# Reshaping a minibinder for a hemerythrin domain protein

The target, a hemerythrin domain-containing protein from an unclassified Hydrogenophaga: MDNIYEALRESHETQRTLCRRLVRTKPEDPRAQEIFKELRIELAAHAAAEERYLYAQILFDDMGLDSSRHALHEHHEIDECVEALEEARNKPEAWPALAKKLSHEVHHHLREEERKFFQLSGKILSDRQKVSLASQYRSDLDRMREVVA

The starting binder, 71 residues long: DRAFLLKIAEFLIAYISRYGMYDFVKELEELKKKVENSDDDDLDALRAAVRQVLEDFLASLVKREAERFRR

Here is the predicted structure of the unmutated complex.
Amino acid sequence: MDNIYEALRESHETQRTLCRRLVRTKPEDPRAQEIFKELRIELAAHAAAEERYLYAQILFDDMGLDSSRHALHEHHEIDECVEALEEARNKPEAWPALAKKLSHEVHHHLREEERKFFQLSGKILSDRQKVSLASQYRSDLDRMREVVA
Amino acid sequence: DRAFLLKIAEFLIAYISRYGMYDFVKELEELKKKVENSDDDDLDALRAAVRQVLEDFLASLVKREAERFRR
Repeated sequence: MDNIYEALRESHETQRTLCRRLVRTKPEDPRAQEIFKELRIELAAHAAAEERYLYAQILFDDMGLDSSRHALHEHHEIDECVEALEEARNKPEAWPALAKKLSHEVHHHLREEERKFFQLSGKILSDRQKVSLASQYRSDLDRMREVVA
Repeated sequence: DRAFLLKIAEFLIAYISRYGMYDFVKELEELKKKVENSDDDDLDALRAAVRQVLEDFLASLVKREAERFRR
């Protein structure tokens, strides 16, 4: 049976793949811009759906609030890295370092979630919630990909 | 408890402020004052009210997103 953590991991794998492709692609290669566009869309859509259908659902538990606050701070740091890389579209000498920084922040965030946050939220959410949130997250992720594209 | 509910309200004020949706921020500021001044018997109702503001904000954000999608 599908659950929220399986749904989240699917987006996480997409993000990791796009980050690796981004870092490996030279800034002057036109594919660099397409990979970055795909990554930006997935990051924004995932963050919005995850905030709505995971973080918001556990805020009223003390450990859920503290963990969500930390995770949201990391979402903001990723947003700043995305903005910095966006500003470097015409600065090929700055692009590789900024792409690596974005990739590092994404990988760090995803690792922390998969190791710690999922386990903590699993103690807060019921088994029924884990199932119902999966479908809501997936629907919202698909919608948000269209919204932010 | 009261301290925890204040922490939730303060967090939501900061979070929602990032979206510029200040009507919800104003509601939370007013609820925060009520939490500070209420009897313990009222805290369950105030907790539900804070949760309702979060839910209303999320619904309004979804509506705002849908309007932009049509463009």

The site spans several target helices and a loop carrying Phe60, Asp61 and Asp62. Binder helix 1 lies against this loop and the nearby leucines, while helix 3 runs from target Phe60 past Arg52 toward Val147.

All structures and binding outcomes here are computed, and none is measured. Each mutant is compared with the parent, the best design so far. Replaced residues belong to the binder, and the partners they contact belong to the target.

## Arg47Leu, Glu65Asp

Q: Arg47 hydrogen-bonds to the backbone of target Phe60, and Glu65 forms salt bridges with Arg52 and Arg143. What do leucine and aspartate do?

A: Predicted binding is reduced, so the parent stays. Asp65 keeps the bridges. Leu47 still touches Phe60, but its side chain cannot hydrogen-bond, which may contribute.

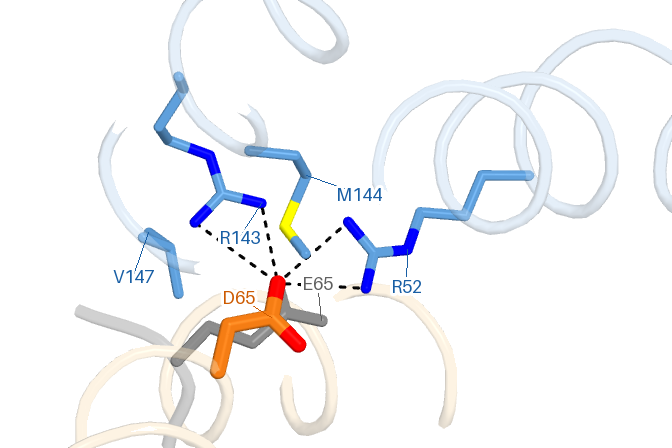
Glu65Asp beside target Arg52, Arg143 and Met144, with the old side chain gray, the new one orange and target residues blue. Each close-up shows one of several predicted models, with close polar atoms joined by dashes; the description keeps to bonds found in a majority of the models.

## Lys7Gln, Ile8His, Leu58Tyr, Phe69Lys

Q: Lys7 pairs with target Asp62 and Asp66, Ile8 touches Phe60, Leu58 meets Arg52, and Phe69 rests on Glu146 and Val147. How does this mutant fare?

A: It ranks far lower. His8 and Tyr58 add contacts, but neutral Gln7 loses the salt bridges, Lys69 finds no lasting partner, and binder Phe4 leaves Phe60. The losses apparently outweigh the gains.

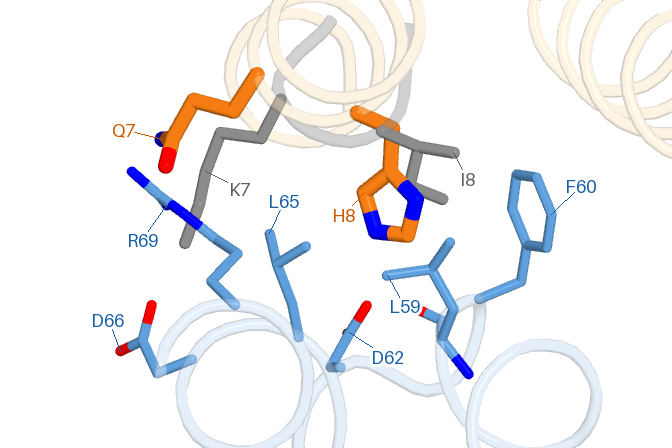
Ile8His and Lys7Gln near target Leu59, Phe60, Asp62 and Asp66.

## Phe11Leu, Tyr15Leu, Arg51Gln, Glu65Leu

Q: Phe11 lies against target Leu59, Leu65, Arg69 and Leu72. Tyr15 hydrogen-bonds to Glu51, Arg51 touches Phe60, and Glu65 pairs with Arg52 and Arg143. What follows from replacing them?

A: The mutant is expected to be a much weaker binder. Leu11 keeps the same neighbors, though it may cover them less fully. The polar bonds from positions 15, 65 and 7 disappear, and new salt bridges from binder Arg18 do not appear to compensate.

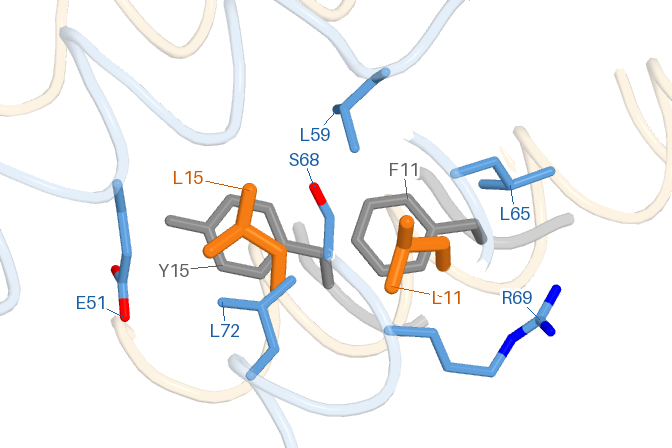
Phe11Leu and Tyr15Leu with target Glu51, Leu59, Leu65 and Leu72.

## Leu12Asn, Arg51Gln

Q: Leu12 only grazes target Leu59, while Arg51 lies against Phe60. What happens with amides at both positions?

A: Predicted binding falls sharply, and no reliable complex emerges. Asparagine may suit this hydrophobic spot poorly, but the two replacements cannot be separated.

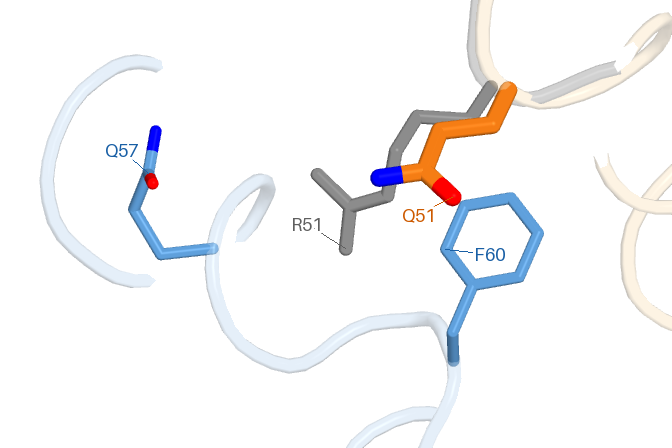
Arg51Gln beside target Gln57 and Phe60.

## Ile8Val, Phe11Asn, Tyr15Thr, Leu54Met

Q: Ile8 touches target Phe60, Phe11 covers the leucine patch, Tyr15 reaches Glu51 and Leu72, and Leu54 brushes Ala56, Leu59 and Phe60. How does this set compare?

A: It comes out far behind in the prediction, with its placement uncertain. Trading both aromatic rings for small polar groups probably removes much of helix 1's hydrophobic face.

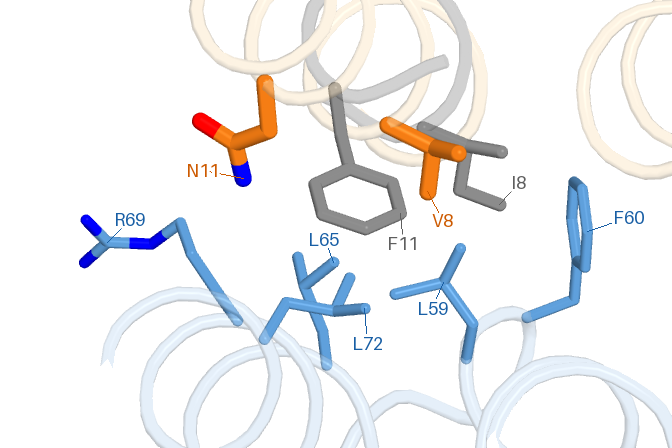
Phe11Asn and Ile8Val near target Leu59, Phe60, Leu65 and Leu72.

## Asp23Glu, Val50Ala, Ala59Glu, Phe69Arg

Q: Asp23 and Ala59 have no regular partners. Val50 touches target Phe60, and Phe69 touches Glu146 and Val147. What is the result?

A: Predicted binding is improved, and this mutant becomes the parent. The binder shifts. Glu59 pairs with Arg52 and Arg143, and Arg69 with Glu83 and Glu86, despite lying near the like-charged Arg40. Ala50 keeps Phe60, while Glu23 stays free.

Binder Arg51 gains a hydrogen bond to the Ala56 backbone, and Glu55 one to Gln57. The new charge pairs plausibly help offset the loss of Lys7's salt bridges and Tyr15's hydrogen bond.

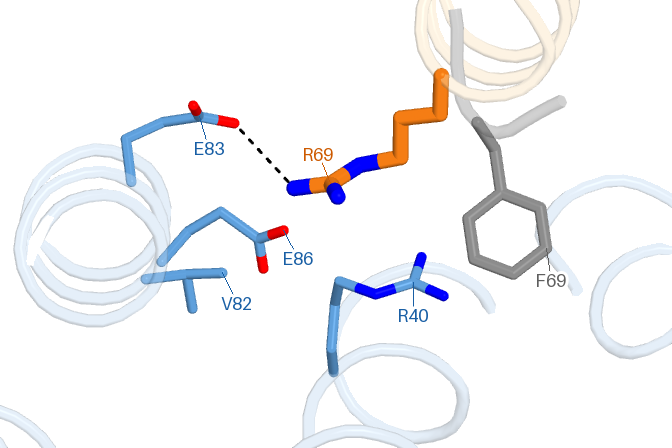
Phe69Arg with target Arg40, Glu83 and Glu86, the old binder laid onto the new pose.

## Phe4Tyr, Lys7Trp, Ala50Val, Glu55Gln

Q: Phe4 sits against the target loop and Leu65, Lys7 touches Leu65, Ala50 meets Phe60, and Glu55 hydrogen-bonds to Gln57. What do these replacements bring?

A: The mutant ranks far lower and cannot be placed with confidence. Added bulk around the loop may crowd it, though no contacts are available to confirm this.

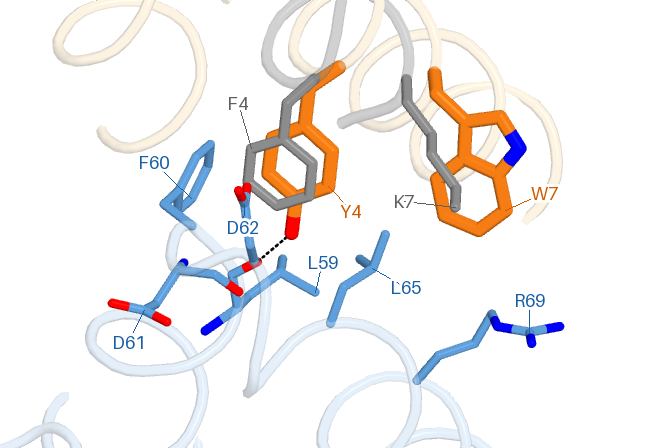
Phe4Tyr and Lys7Trp near target Phe60, Asp62 and Leu65.

## Ile8Ala, Glu55Leu

Q: Ile8 touches target Leu59 and Phe60, and Glu55 hydrogen-bonds to Gln57. How do alanine and leucine compare?

A: This mutant is expected to be a stronger binder and is the new parent. Ala8 touches Phe60 and Leu65, and binder Leu12 gains Leu59. Leu55 lies against Arg52 and Ala56, with a backbone hydrogen bond to Arg52. Closer packing may explain the gain, which comes even though binder Arg69 loses Glu83.

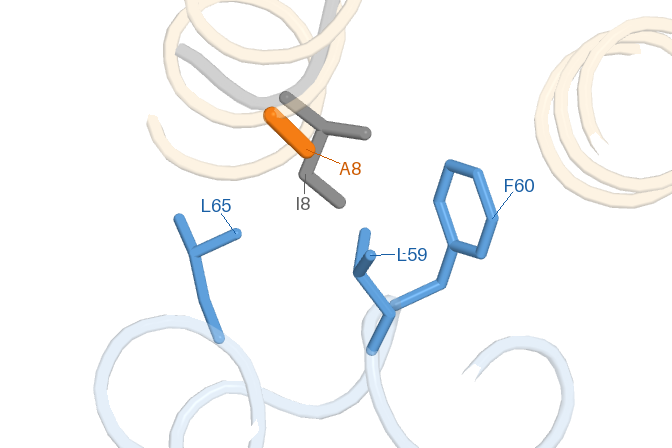
Ile8Ala among target Leu59, Phe60 and Leu65.

## Phe4Tyr, Tyr15Glu, Leu55Asp, Arg69Asp

Q: Phe4 covers the target loop, Tyr15 touches Leu72, Leu55 meets Arg52 and Ala56, and Arg69 pairs with Glu86. What about a tyrosine and three acids?

A: Predicted binding is greatly reduced. The binder moves, leaving Tyr4 on Asp62 alone and Asp55 without a partner. Glu15 keeps Leu72, while Asp69 touches Val147 instead of Glu86. Lost hydrophobic packing and the reversed charge are both plausible causes.

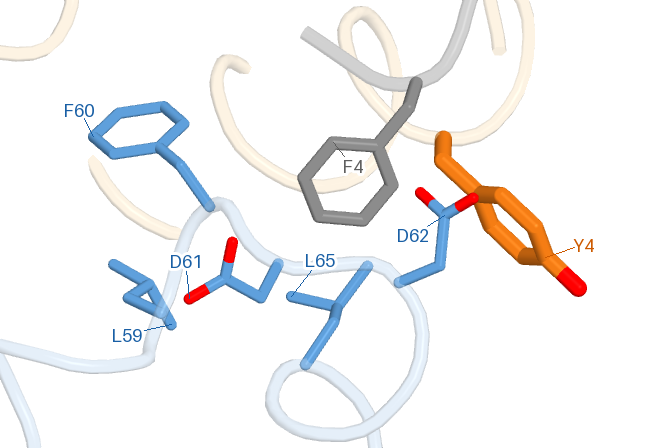
Phe4Tyr beside target Phe60, Asp61, Asp62 and Leu65.

## Ala50Ile, Arg51Met, Leu58Tyr, Glu59Gln

Q: Ala50 and Arg51 touch target Phe60, and Arg51 also bonds to the Ala56 backbone. Leu58 meets Glu51 and Arg52, and Glu59 pairs with Arg52 and Arg143. Where does this mutant land?

A: It lands far behind in the prediction, without a dependable binding position. Methionine cannot supply arginine's hydrogen bond, and glutamine cannot form salt bridges, so helix 3 probably loses important anchors.

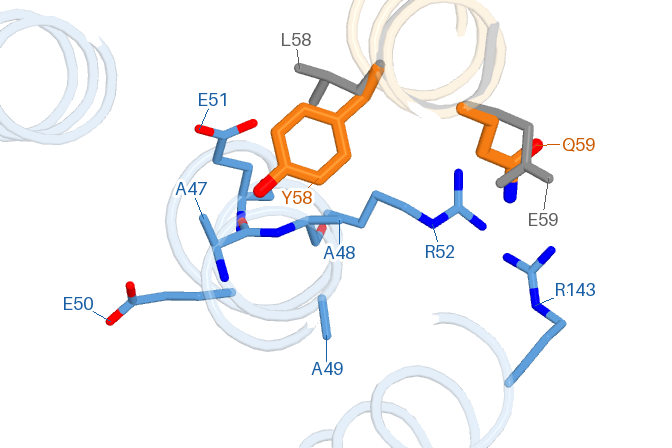
Leu58Tyr and Glu59Gln near target Glu51, Arg52 and Arg143, the mutant laid onto the parent's pose.

## Tyr15Phe, Leu54Ile

Q: Tyr15 rests on target Leu72, and Leu54 on Ala56. What comes of removing a hydroxyl and moving a branch?

A: The mutant ranks far lower. Phe15 keeps Leu72, Ile54 switches to Phe60, and binder Phe11 loses Leu65. These small changes do not readily explain so large a drop.

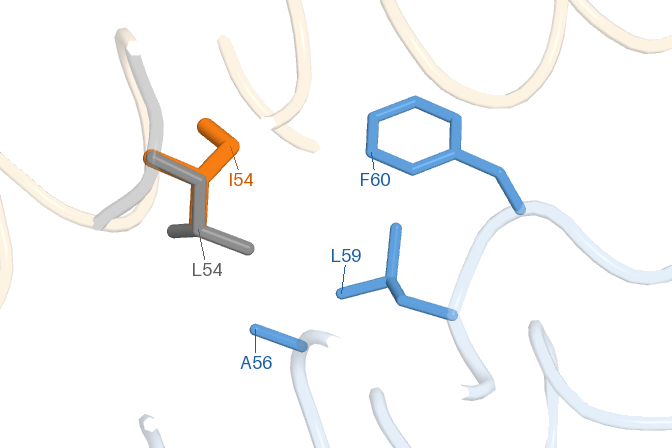
Leu54Ile near target Ala56, Leu59 and Phe60.

## Lys7Arg, Glu27Ala, Arg51His, Val62Pro

Q: Lys7 touches target Leu65, Glu27 has no partner, Arg51 holds Ala56 and Phe60, and Val62 meets Ala48 and Met144. What is the effect?

A: Much weaker binding is expected, and the binder shifts. Arg7 pairs with Asp66 but approaches the positive target Arg69. His51 loses the backbone bond, and Pro62 loses its contacts, possibly by distorting helix 3.

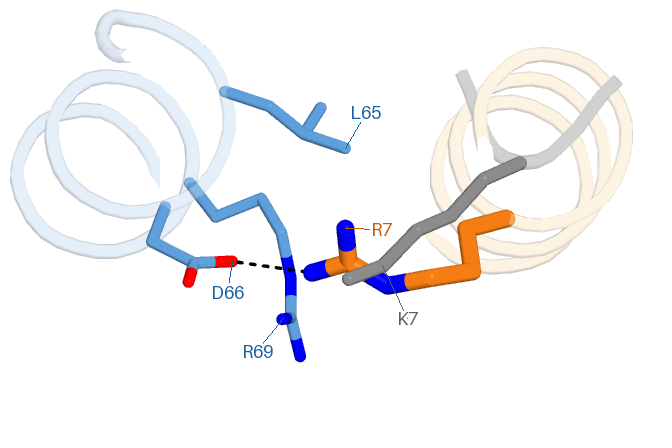
Lys7Arg with target Leu65, Asp66 and Arg69.

## Ala8Leu, Arg47Tyr, Arg51Tyr, Glu59Pro

Q: Ala8, Arg47 and Arg51 surround target Phe60, and Glu59 pairs with Arg52 and Arg143. How does this combination perform?

A: It comes out far behind in the prediction. In a shifted arrangement, Leu8 touches Leu59 and Leu65, Tyr47 only skims Phe60, and Tyr51 and Pro59 disengage. Losing the grip on Phe60 and the Glu59 bridges likely outweighs new charge pairs on helix 1.

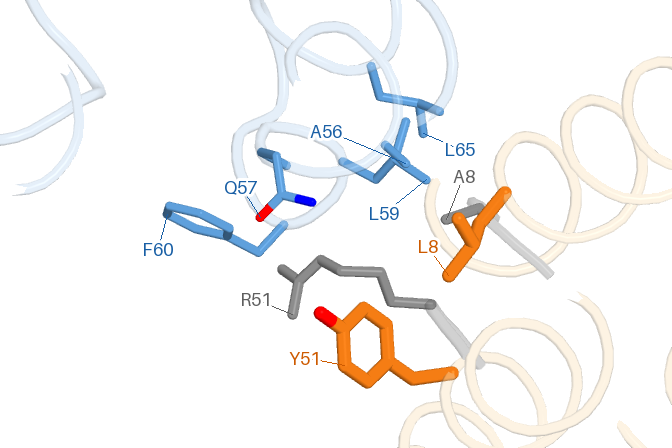
Ala8Leu and Arg51Tyr around target Ala56, Leu59, Phe60 and Leu65.

## Leu12Ile, Arg18Lys, Arg68Tyr, Arg69Ala

Q: Leu12 touches target Leu59 and Phe60, Arg18 is unpaired, and Arg68 and Arg69 pair with Glu83 and Glu86 respectively. What do the replacements do?

A: Predicted binding drops steeply. Ile12 keeps its neighbors and Lys18 stays free, but Tyr68 has no partner and Ala69 touches only Val147. The missing salt bridges are the likeliest cause.

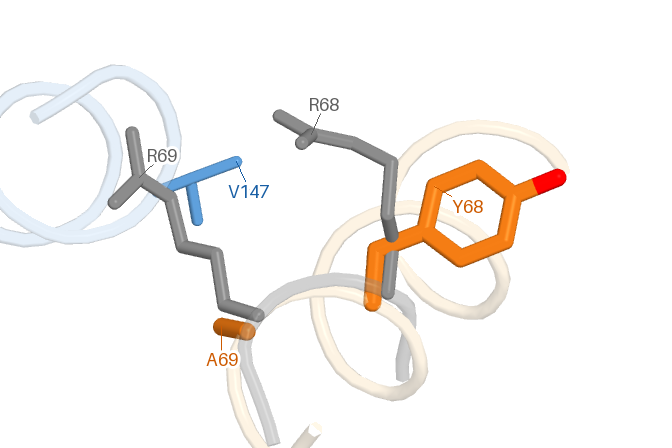
Arg69Ala and Arg68Tyr with target Val147, the old binder laid onto the new pose.

## Phe4Glu, Arg18Tyr, Ala50Leu, Glu65Arg

Q: Phe4 covers the target loop and Leu65, Ala50 touches Phe60, and Arg18 and Glu65 have no regular partners in this parent. How does the mutant rank?

A: It ranks far lower, although Tyr18 reaches His76, Leu50 keeps Phe60, and Arg65 pairs with Glu51 and Asp79. Glu4 retains only Asp62, and binder Leu5, Lys7 and Phe11 lose packing. An acid beside this acidic loop may loosen helix 1.

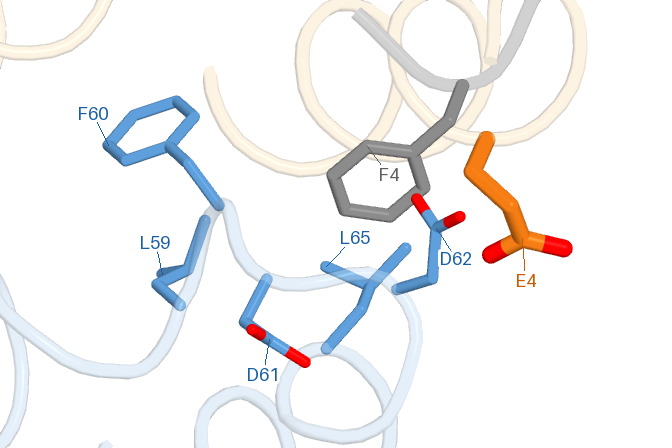
Phe4Glu beside target Phe60, Asp61, Asp62 and Leu65.

## Leu46Ile, Arg51Phe, Val62Pro, Arg68Gln

Q: Leu46 has no target partner, Arg51 bonds to the Ala56 backbone, Val62 meets Ala48 and Met144, and Arg68 pairs with Glu83. What happens here?

A: The mutant is expected to be a far weaker binder. Phe51 touches Ala56, Gln57 and Phe60 without the hydrogen bond, and Pro62 keeps only Met144. Gln68 loses Glu83, and binder Arg69 loses Glu86. Proline may again disturb the helix.

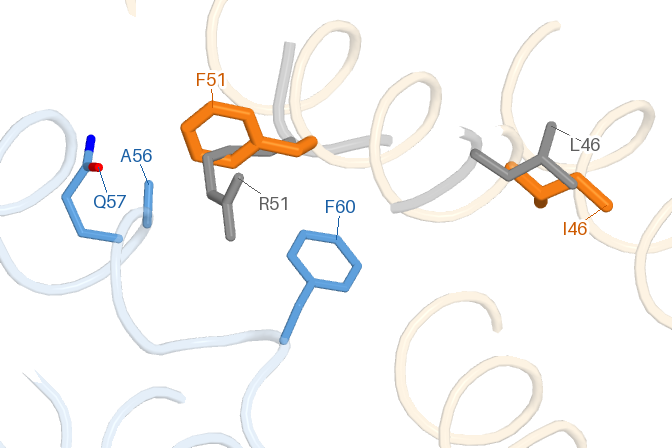
Arg51Phe and Leu46Ile with target Ala56, Gln57 and Phe60.

## The resulting design

The best design carries Ile8Ala, Asp23Glu, Val50Ala, Glu55Leu, Ala59Glu and Phe69Arg. It ranks far higher than the start, and its interface is predicted with confidence.

Its sequence: DRAFLLKAAEFLIAYISRYGMYEFVKELEELKKKVENSDDDDLDALRAAARQVLLDFLESLVKREAERRRR

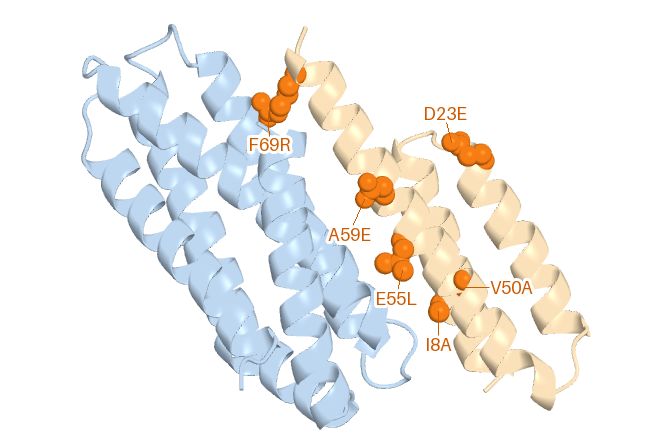
The whole complex, with the target pale blue, the binder pale orange and side chains that differ from the start as orange spheres.

## What this target wants

Because replacements always come in groups, preferences at single positions are inferences. The predictions favor a hydrophobic face against target Leu59, Phe60, Leu65 and Leu72, built from binder Phe4, Leu5, Phe11, Leu12 and Tyr15, with small alanines at 8 and 50.

Along binder helix 3, they favor Arg51, which both packs on Phe60 and bonds to the Ala56 backbone. Leucines at 54, 55 and 58 and valine at 62 cover the target surface around Arg52 and Ala56. Charges complete the fit, with binder Glu59 facing target Arg52 and Arg143, and binder Arg68 and Arg69 facing target Glu83 and Glu86.

The predictions disfavor mutants that put proline in helix 3, replace Arg51, strip helix 1 of aromatic rings or add bulk around target Phe60. Extra salt bridges elsewhere do not rescue a design whose central packing has loosened.